# Mutating a minibinder against a YCII-related domain-containing protein

The target is a YCII-related domain-containing protein from Actinomycetes.

Target sequence: MSPELFVLIVHHVGDPAEVEKHTPGHIAYLEKHHAAGVFVLSGQTRPEEYGGVILARGVTRAELDAVIAEDPFVRSGVSEYTVFTMGARRAHPDVLKAVRGEIR

Starting binder: SNFDDKSKEEKQAIIDAMNEKIAAGFSILNKIERAIIALLEQTKDKKVKKELRKMLKGIDKAERKLAKIAVKVYALNDANQ

Every structure and binding outcome here comes from computation rather than experiment.

Step 1. The binder's alanine 23 goes to tyrosine, isoleucine 37 to valine, alanine 70 to leucine and valine 71 to histidine. I'd predict a heavy loss of binding. No reliable complex emerges. Both alanines lay against target Pro24, so larger side chains may crowd it, but no mutation can be singled out.

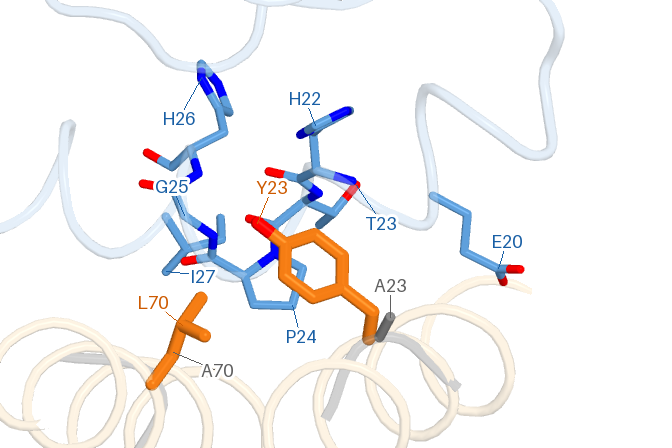
Alanine 23 to tyrosine and alanine 70 to leucine, laid onto the earlier pose near target Glu20 and Pro24, with old side chains gray, new ones orange and target residues blue. Only one of the repeated predictions is pictured each time, with dashes for its possible hydrogen bonds; the text counts only contacts that most of the models share.

Step 2. Changing asparagine 30 to phenylalanine, arginine 64 to leucine, alanine 67 to serine and tyrosine 74 to phenylalanine gives a large predicted drop in affinity. The placement is again uncertain. The groups that hydrogen-bonded binder Asn30 to target Glu48 and binder Tyr74 to target Arg75 are gone, which may contribute.

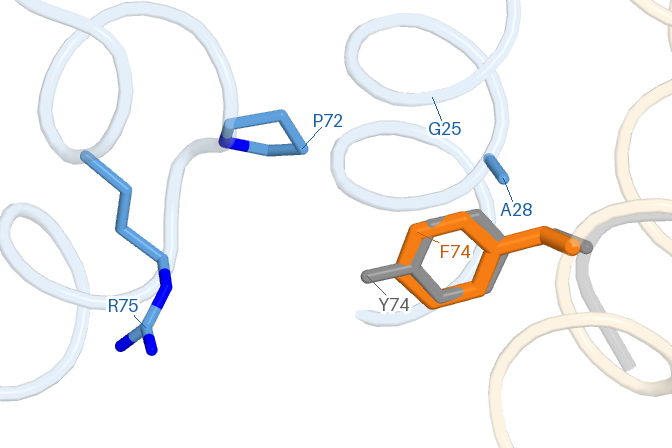
Tyrosine 74 to phenylalanine, near target Gly25, Ala28 and Arg75.

Step 3. Isoleucine 22 to leucine, phenylalanine 26 to arginine, serine 27 to glycine and arginine 34 to serine are together predicted to destabilize binding severely. The binder finds no dependable position. Possible causes include losing its ring against target Thr23 and Ile27 and its Arg34 salt bridge to target Glu48.

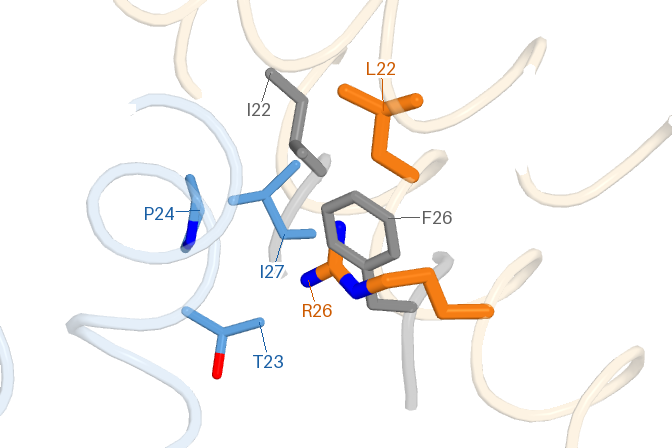
Phenylalanine 26 to arginine and isoleucine 22 to leucine, near target Thr23, Pro24 and Ile27.

Step 4. With phenylalanine 26 to methionine, serine 27 to alanine, glutamate 63 to arginine and valine 71 to isoleucine, I'd expect much weaker binding. The modelled complex is too uncertain to interpret. The variant gives up the Phe26 ring and the hydroxyl that bonded to target Glu20, and the starting design remains the running best.

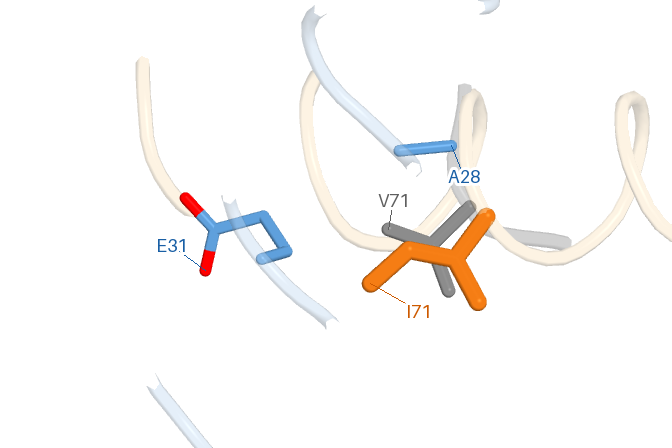
Valine 71 to isoleucine, near target Ala28 and Glu31.

Step 5. Asparagine 30 to lysine brings a predicted gain in affinity. On the binder's first helix, a hydrogen bond to target Glu48 gives way to packing against the same residue. A long, positive side chain plausibly suits this acidic neighbor, although this model shows no salt bridge. Lys30 is carried forward.

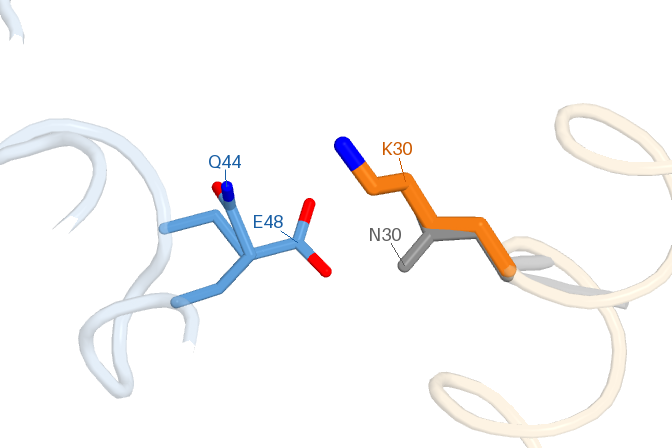
Asparagine 30 to lysine, near target Gln44 and Glu48.

Step 6. Serine 27 to arginine is predicted to be neutral for binding. The serine only grazes target Glu20 in the running best, whereas arginine lies against it and forms a salt bridge. Perhaps the cost of ordering a flexible side chain offsets the attraction. Serine stays.

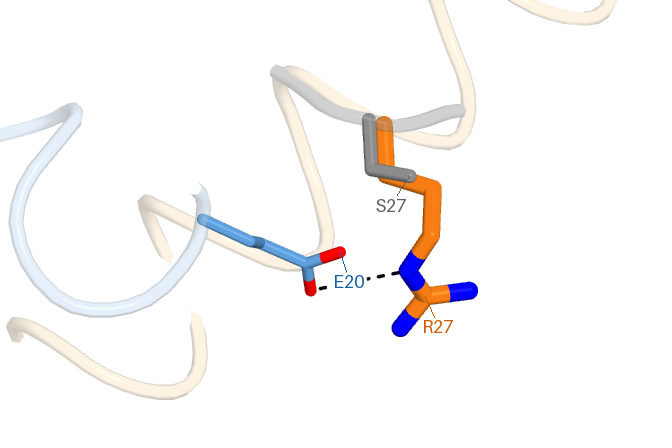
Serine 27 to arginine, beside target Glu20.

Step 7. Isoleucine 22 to leucine, isoleucine 32 to alanine, glutamate 33 to aspartate and glutamate 51 to aspartate make a set I'd call a predicted winner. Binder Leu22 still meets target Pro24, and the shorter Asp33 keeps the salt bridge to Arg46 in a target loop. Positions 32 and 51 make no lasting contact. Binder Ser27 gains packing on target Glu20, while Lys30 loses it on target Glu48. No single cause stands out, and all four mutations are kept.

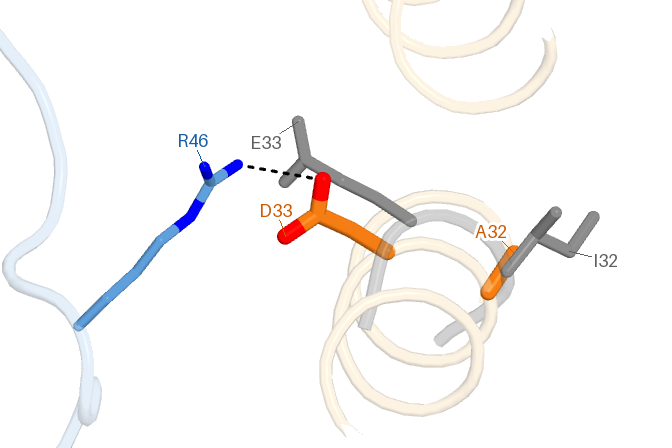
Glutamate 33 to aspartate and isoleucine 32 to alanine, with target Arg46.

Step 8. Combining alanine 38 to lysine, lysine 57 to alanine, isoleucine 69 to alanine and tyrosine 74 to glutamine raises the predicted affinity. Only position 74, on the binder's second helix, is in steady contact: tyrosine covered target Gly25 and Ala28, and glutamine touches just Ala28. The ring appears dispensable, but the contacts do not explain the gain. All four join the running best.

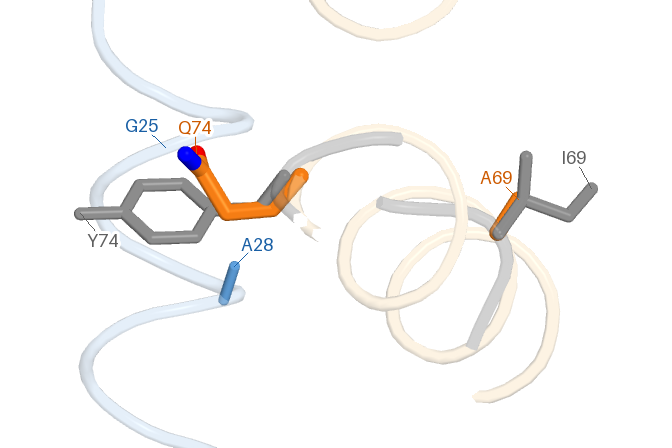
Tyrosine 74 to glutamine and isoleucine 69 to alanine, with target Gly25 and Ala28.

Step 9. Lysine 30 to threonine is predicted to destabilize binding. In the running best, the lysine now both packs against target Glu48 and forms a salt bridge with it. Threonine keeps only the packing. Together with step 5, this suggests that positive charge and reach matter here, and lysine stays.

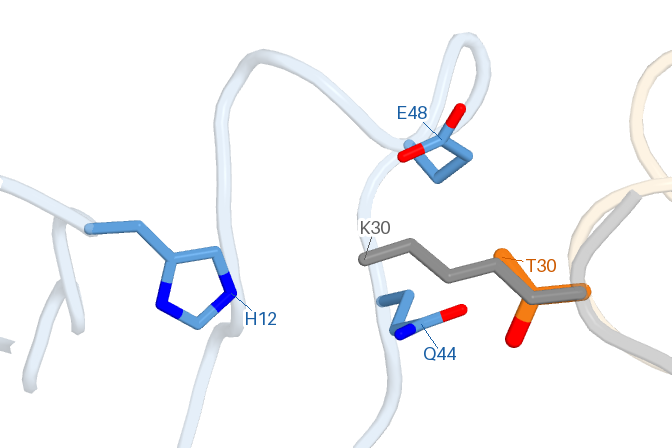
Lysine 30 to threonine, near target His12, Gln44 and Glu48.

Step 10. For leucine 22 to tyrosine, phenylalanine 26 to tyrosine, serine 27 to aspartate and isoleucine 37 to alanine, I'd predict far poorer binding. No trustworthy arrangement is found. Aspartate could repel target Glu20, the tyrosines could crowd target Pro24, and alanine offers target Arg46 less surface, but these effects cannot be separated.

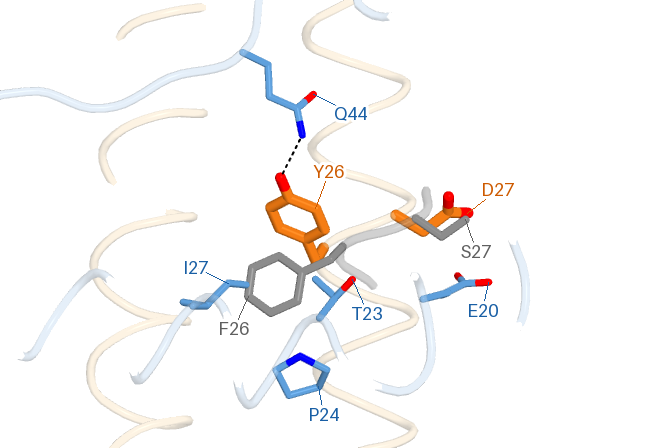
Phenylalanine 26 to tyrosine and serine 27 to aspartate, near target Glu20, Thr23, Pro24 and Ile27.

Step 11. Isoleucine 36 to threonine leaves the predicted affinity about the same. Neither side chain makes lasting contact with the target, which probably explains why a smaller, more polar residue is tolerated. The mutation is not kept.

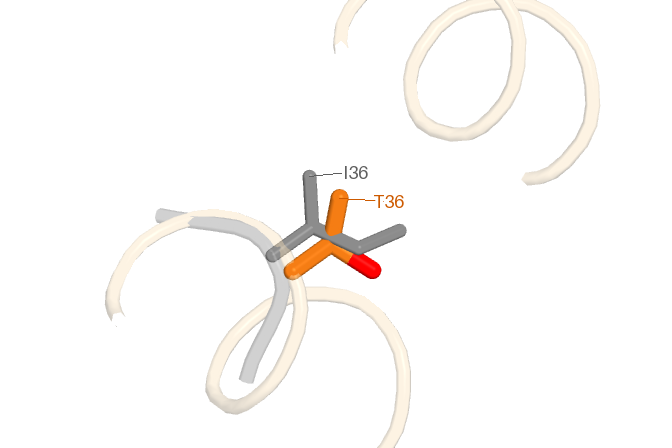
Isoleucine 36 to threonine, with no target residue close enough to draw.

Step 12. Methionine 55 to lysine is predicted to stabilize binding. This position on the binder's second helix has no regular target partner before or after, so contacts do not account for the result. An effect on the binder's fold or overall charge is conceivable. The variant becomes the running best.

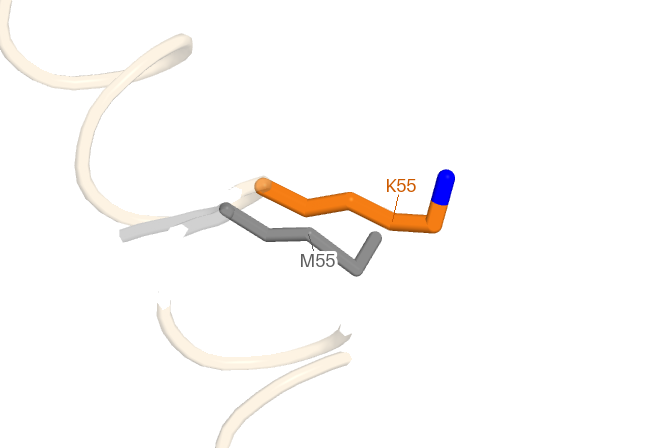
Methionine 55 to lysine, with no target residue close enough to draw.

Step 13. Taking asparagine 19 to leucine, alanine 23 to glutamine, aspartate 33 to glutamate and valine 71 to tyrosine, I'd expect a major setback for binding. Position 19 still only brushes target Pro24, and position 33 retains its salt bridge. Binder Gln23 and Tyr71 extend to target Lys21 and Lys32, respectively, and binder Leu56 meets target Arg46. However, binder Ser27 and Lys30 stop packing on target Glu20 and Glu48. The added bulk may shift the binder out of its earlier fit.

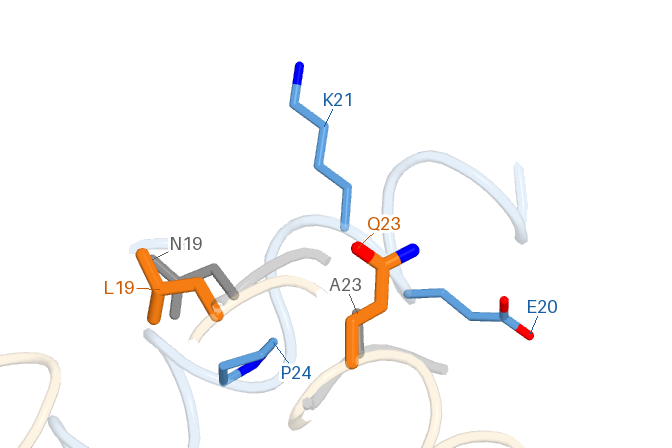
Alanine 23 to glutamine and asparagine 19 to leucine, near target Glu20, Lys21 and Pro24.

Step 14. Alanine 23 to aspartate causes a steep fall in predicted affinity. The new side chain still sits against target Glu20 and Pro24, but brings a negative charge close to the glutamate, and binder Ser27 loses its packing there. Repulsion is a likely cause, possibly compounded by size, since every variant with a larger residue here has fared badly.

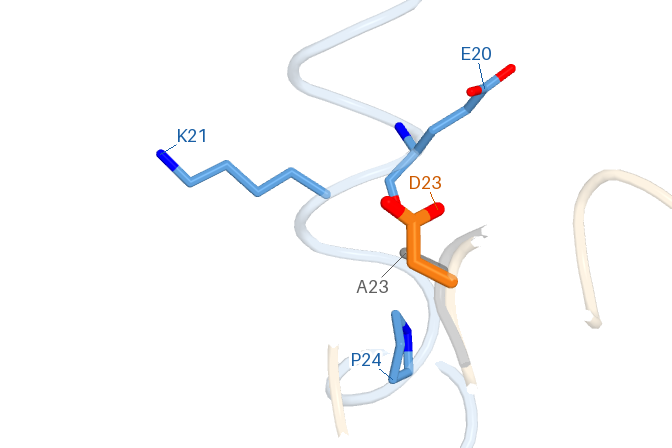
Alanine 23 to aspartate, near target Glu20, Lys21 and Pro24.

Step 15. Leucine 22 to glutamate is predicted to be strongly destabilizing for binding. Both side chains touch target Pro24, so the difference probably lies in chemistry. Leucine matches the nonpolar proline ring, whereas a carboxylate held against it would give up water with no compensating partner.

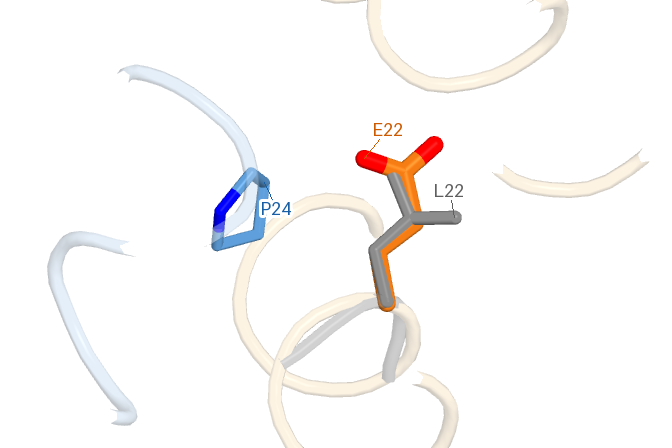
Leucine 22 to glutamate, beside target Pro24.

Step 16. Alanine 23 to isoleucine, serine 27 to asparagine, alanine 67 to asparagine and valine 71 to tyrosine make a variant I'd predict to lose badly. Binder Asn27 preserves the hydrogen bond that serine now makes to target Glu20. Binder Ile23 adds contact with target Lys21, Asn67 with target Ile27 and Glu31, Tyr71 with target Lys32, and Ala70 with target Ile27. Yet the salt bridge from binder Lys30 to target Glu48 disappears. As in step 13, a broader contact surface may mean a poorer fit.

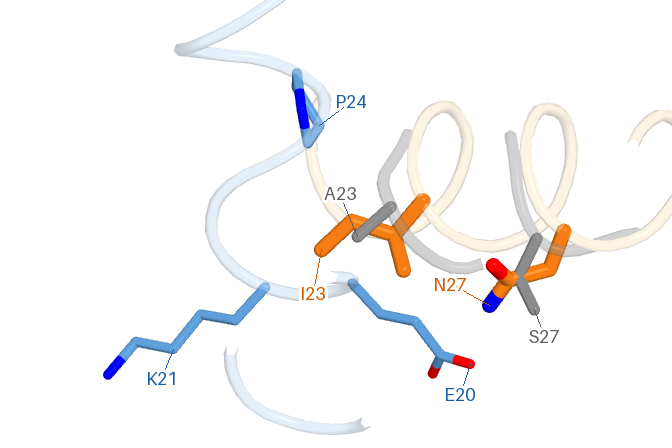
Alanine 23 to isoleucine and serine 27 to asparagine, near target Glu20, Lys21 and Pro24.

Step 17. Isoleucine 37 to valine produces essentially no change in predicted affinity. Valine rests against target Arg46 as isoleucine does, so the extra carbon seems unnecessary. The running best keeps isoleucine.

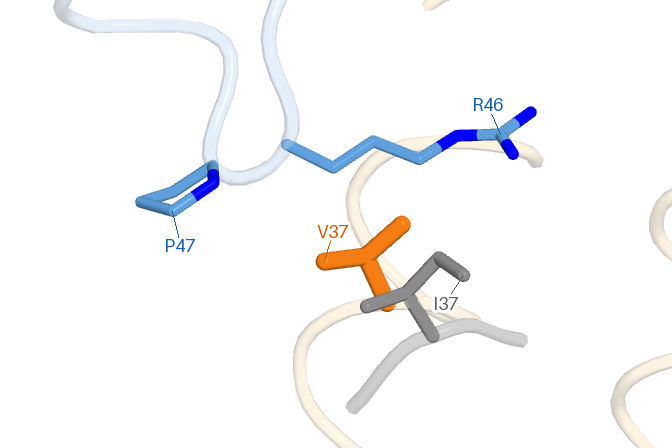
Isoleucine 37 to valine, near target Arg46 and Pro47.

Step 18. Glutamate 63 to arginine is predicted to be neutral for binding. The glutamate's faint contact with target Ile27 disappears, as does the salt bridge between binder Lys30 and target Glu48. That bridge alone therefore does not seem to decide an outcome. Glutamate stays.

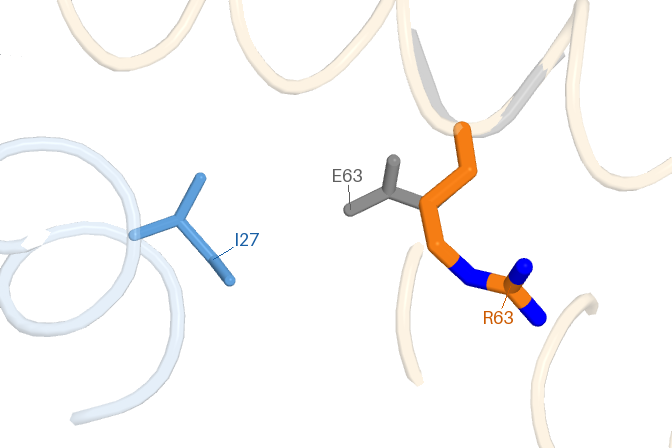
Glutamate 63 to arginine, near target Ile27.

Step 19. With phenylalanine 26 to histidine, lysine 30 to tyrosine, isoleucine 37 to valine and valine 71 to isoleucine, I'd expect binding to suffer greatly. Binder His26 keeps target Thr23 but loses Pro24 and Ile27. Binder Tyr30 leaves target Glu48 for Gln44 and Glu49, hydrogen-bonding to the latter. Binder Ile71 keeps target Glu31 but loses Ala28, while Ala70 gains target Ile27. Val37 was tolerated alone, so suspicion falls on the other three mutations.

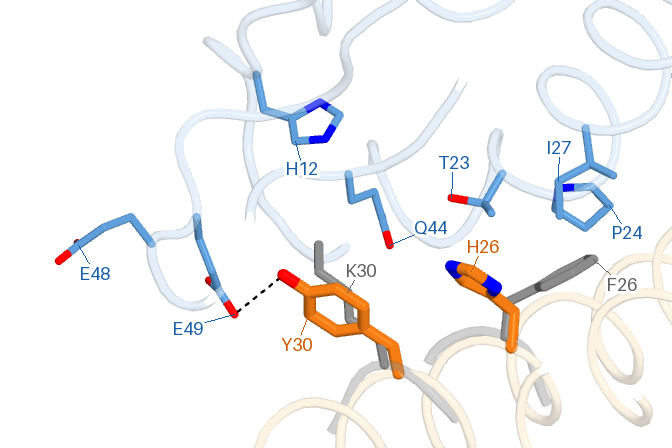
Phenylalanine 26 to histidine and lysine 30 to tyrosine, near target Thr23, Pro24, Ile27, Gln44, Glu48 and Glu49.

The best design overall comes from step 12 and carries the mutations of steps 5, 7, 8 and 12. It is predicted to bind far better than the start, with a confidently modelled interface.

Final binder: SNFDDKSKEEKQAIIDAMNEKLAAGFSILKKADRAIIKLLEQTKDKKVKKDLRKKLAGIDKAERKLAKAAVKVQALNDANQ

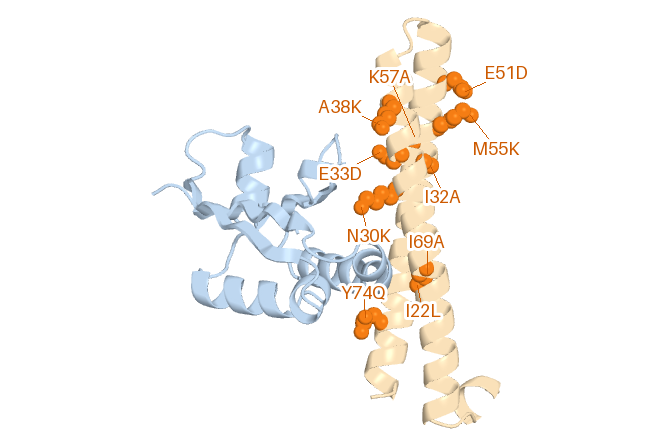
The final complex, with the target pale blue, the binder pale orange and side chains that differ from the start as orange spheres.

The predictions favor a close, largely nonpolar fit against the target helix around Pro24. Binder Leu22, Ala23, Phe26 and Ala70 surround that proline, with Phe26 also covering target Thr23 and Ile27. Binder Val71 and Gln74 meet target Ala28, and Val71 also touches target Glu31. Around this patch they favor complementary polar groups: binder Ser27 for target Glu20, positive Lys30 and Arg34 for target Glu48, and an acid at 33 with isoleucine or valine at 37 for target Arg46.

The clearest things to avoid, by prediction, are acids at binder positions 22 and 23 and trading Lys30 for a short, neutral residue. Replacing Phe26 or enlarging positions 23, 70 or 71 with bulky residues also looks unfavorable, although that evidence comes from combined mutations.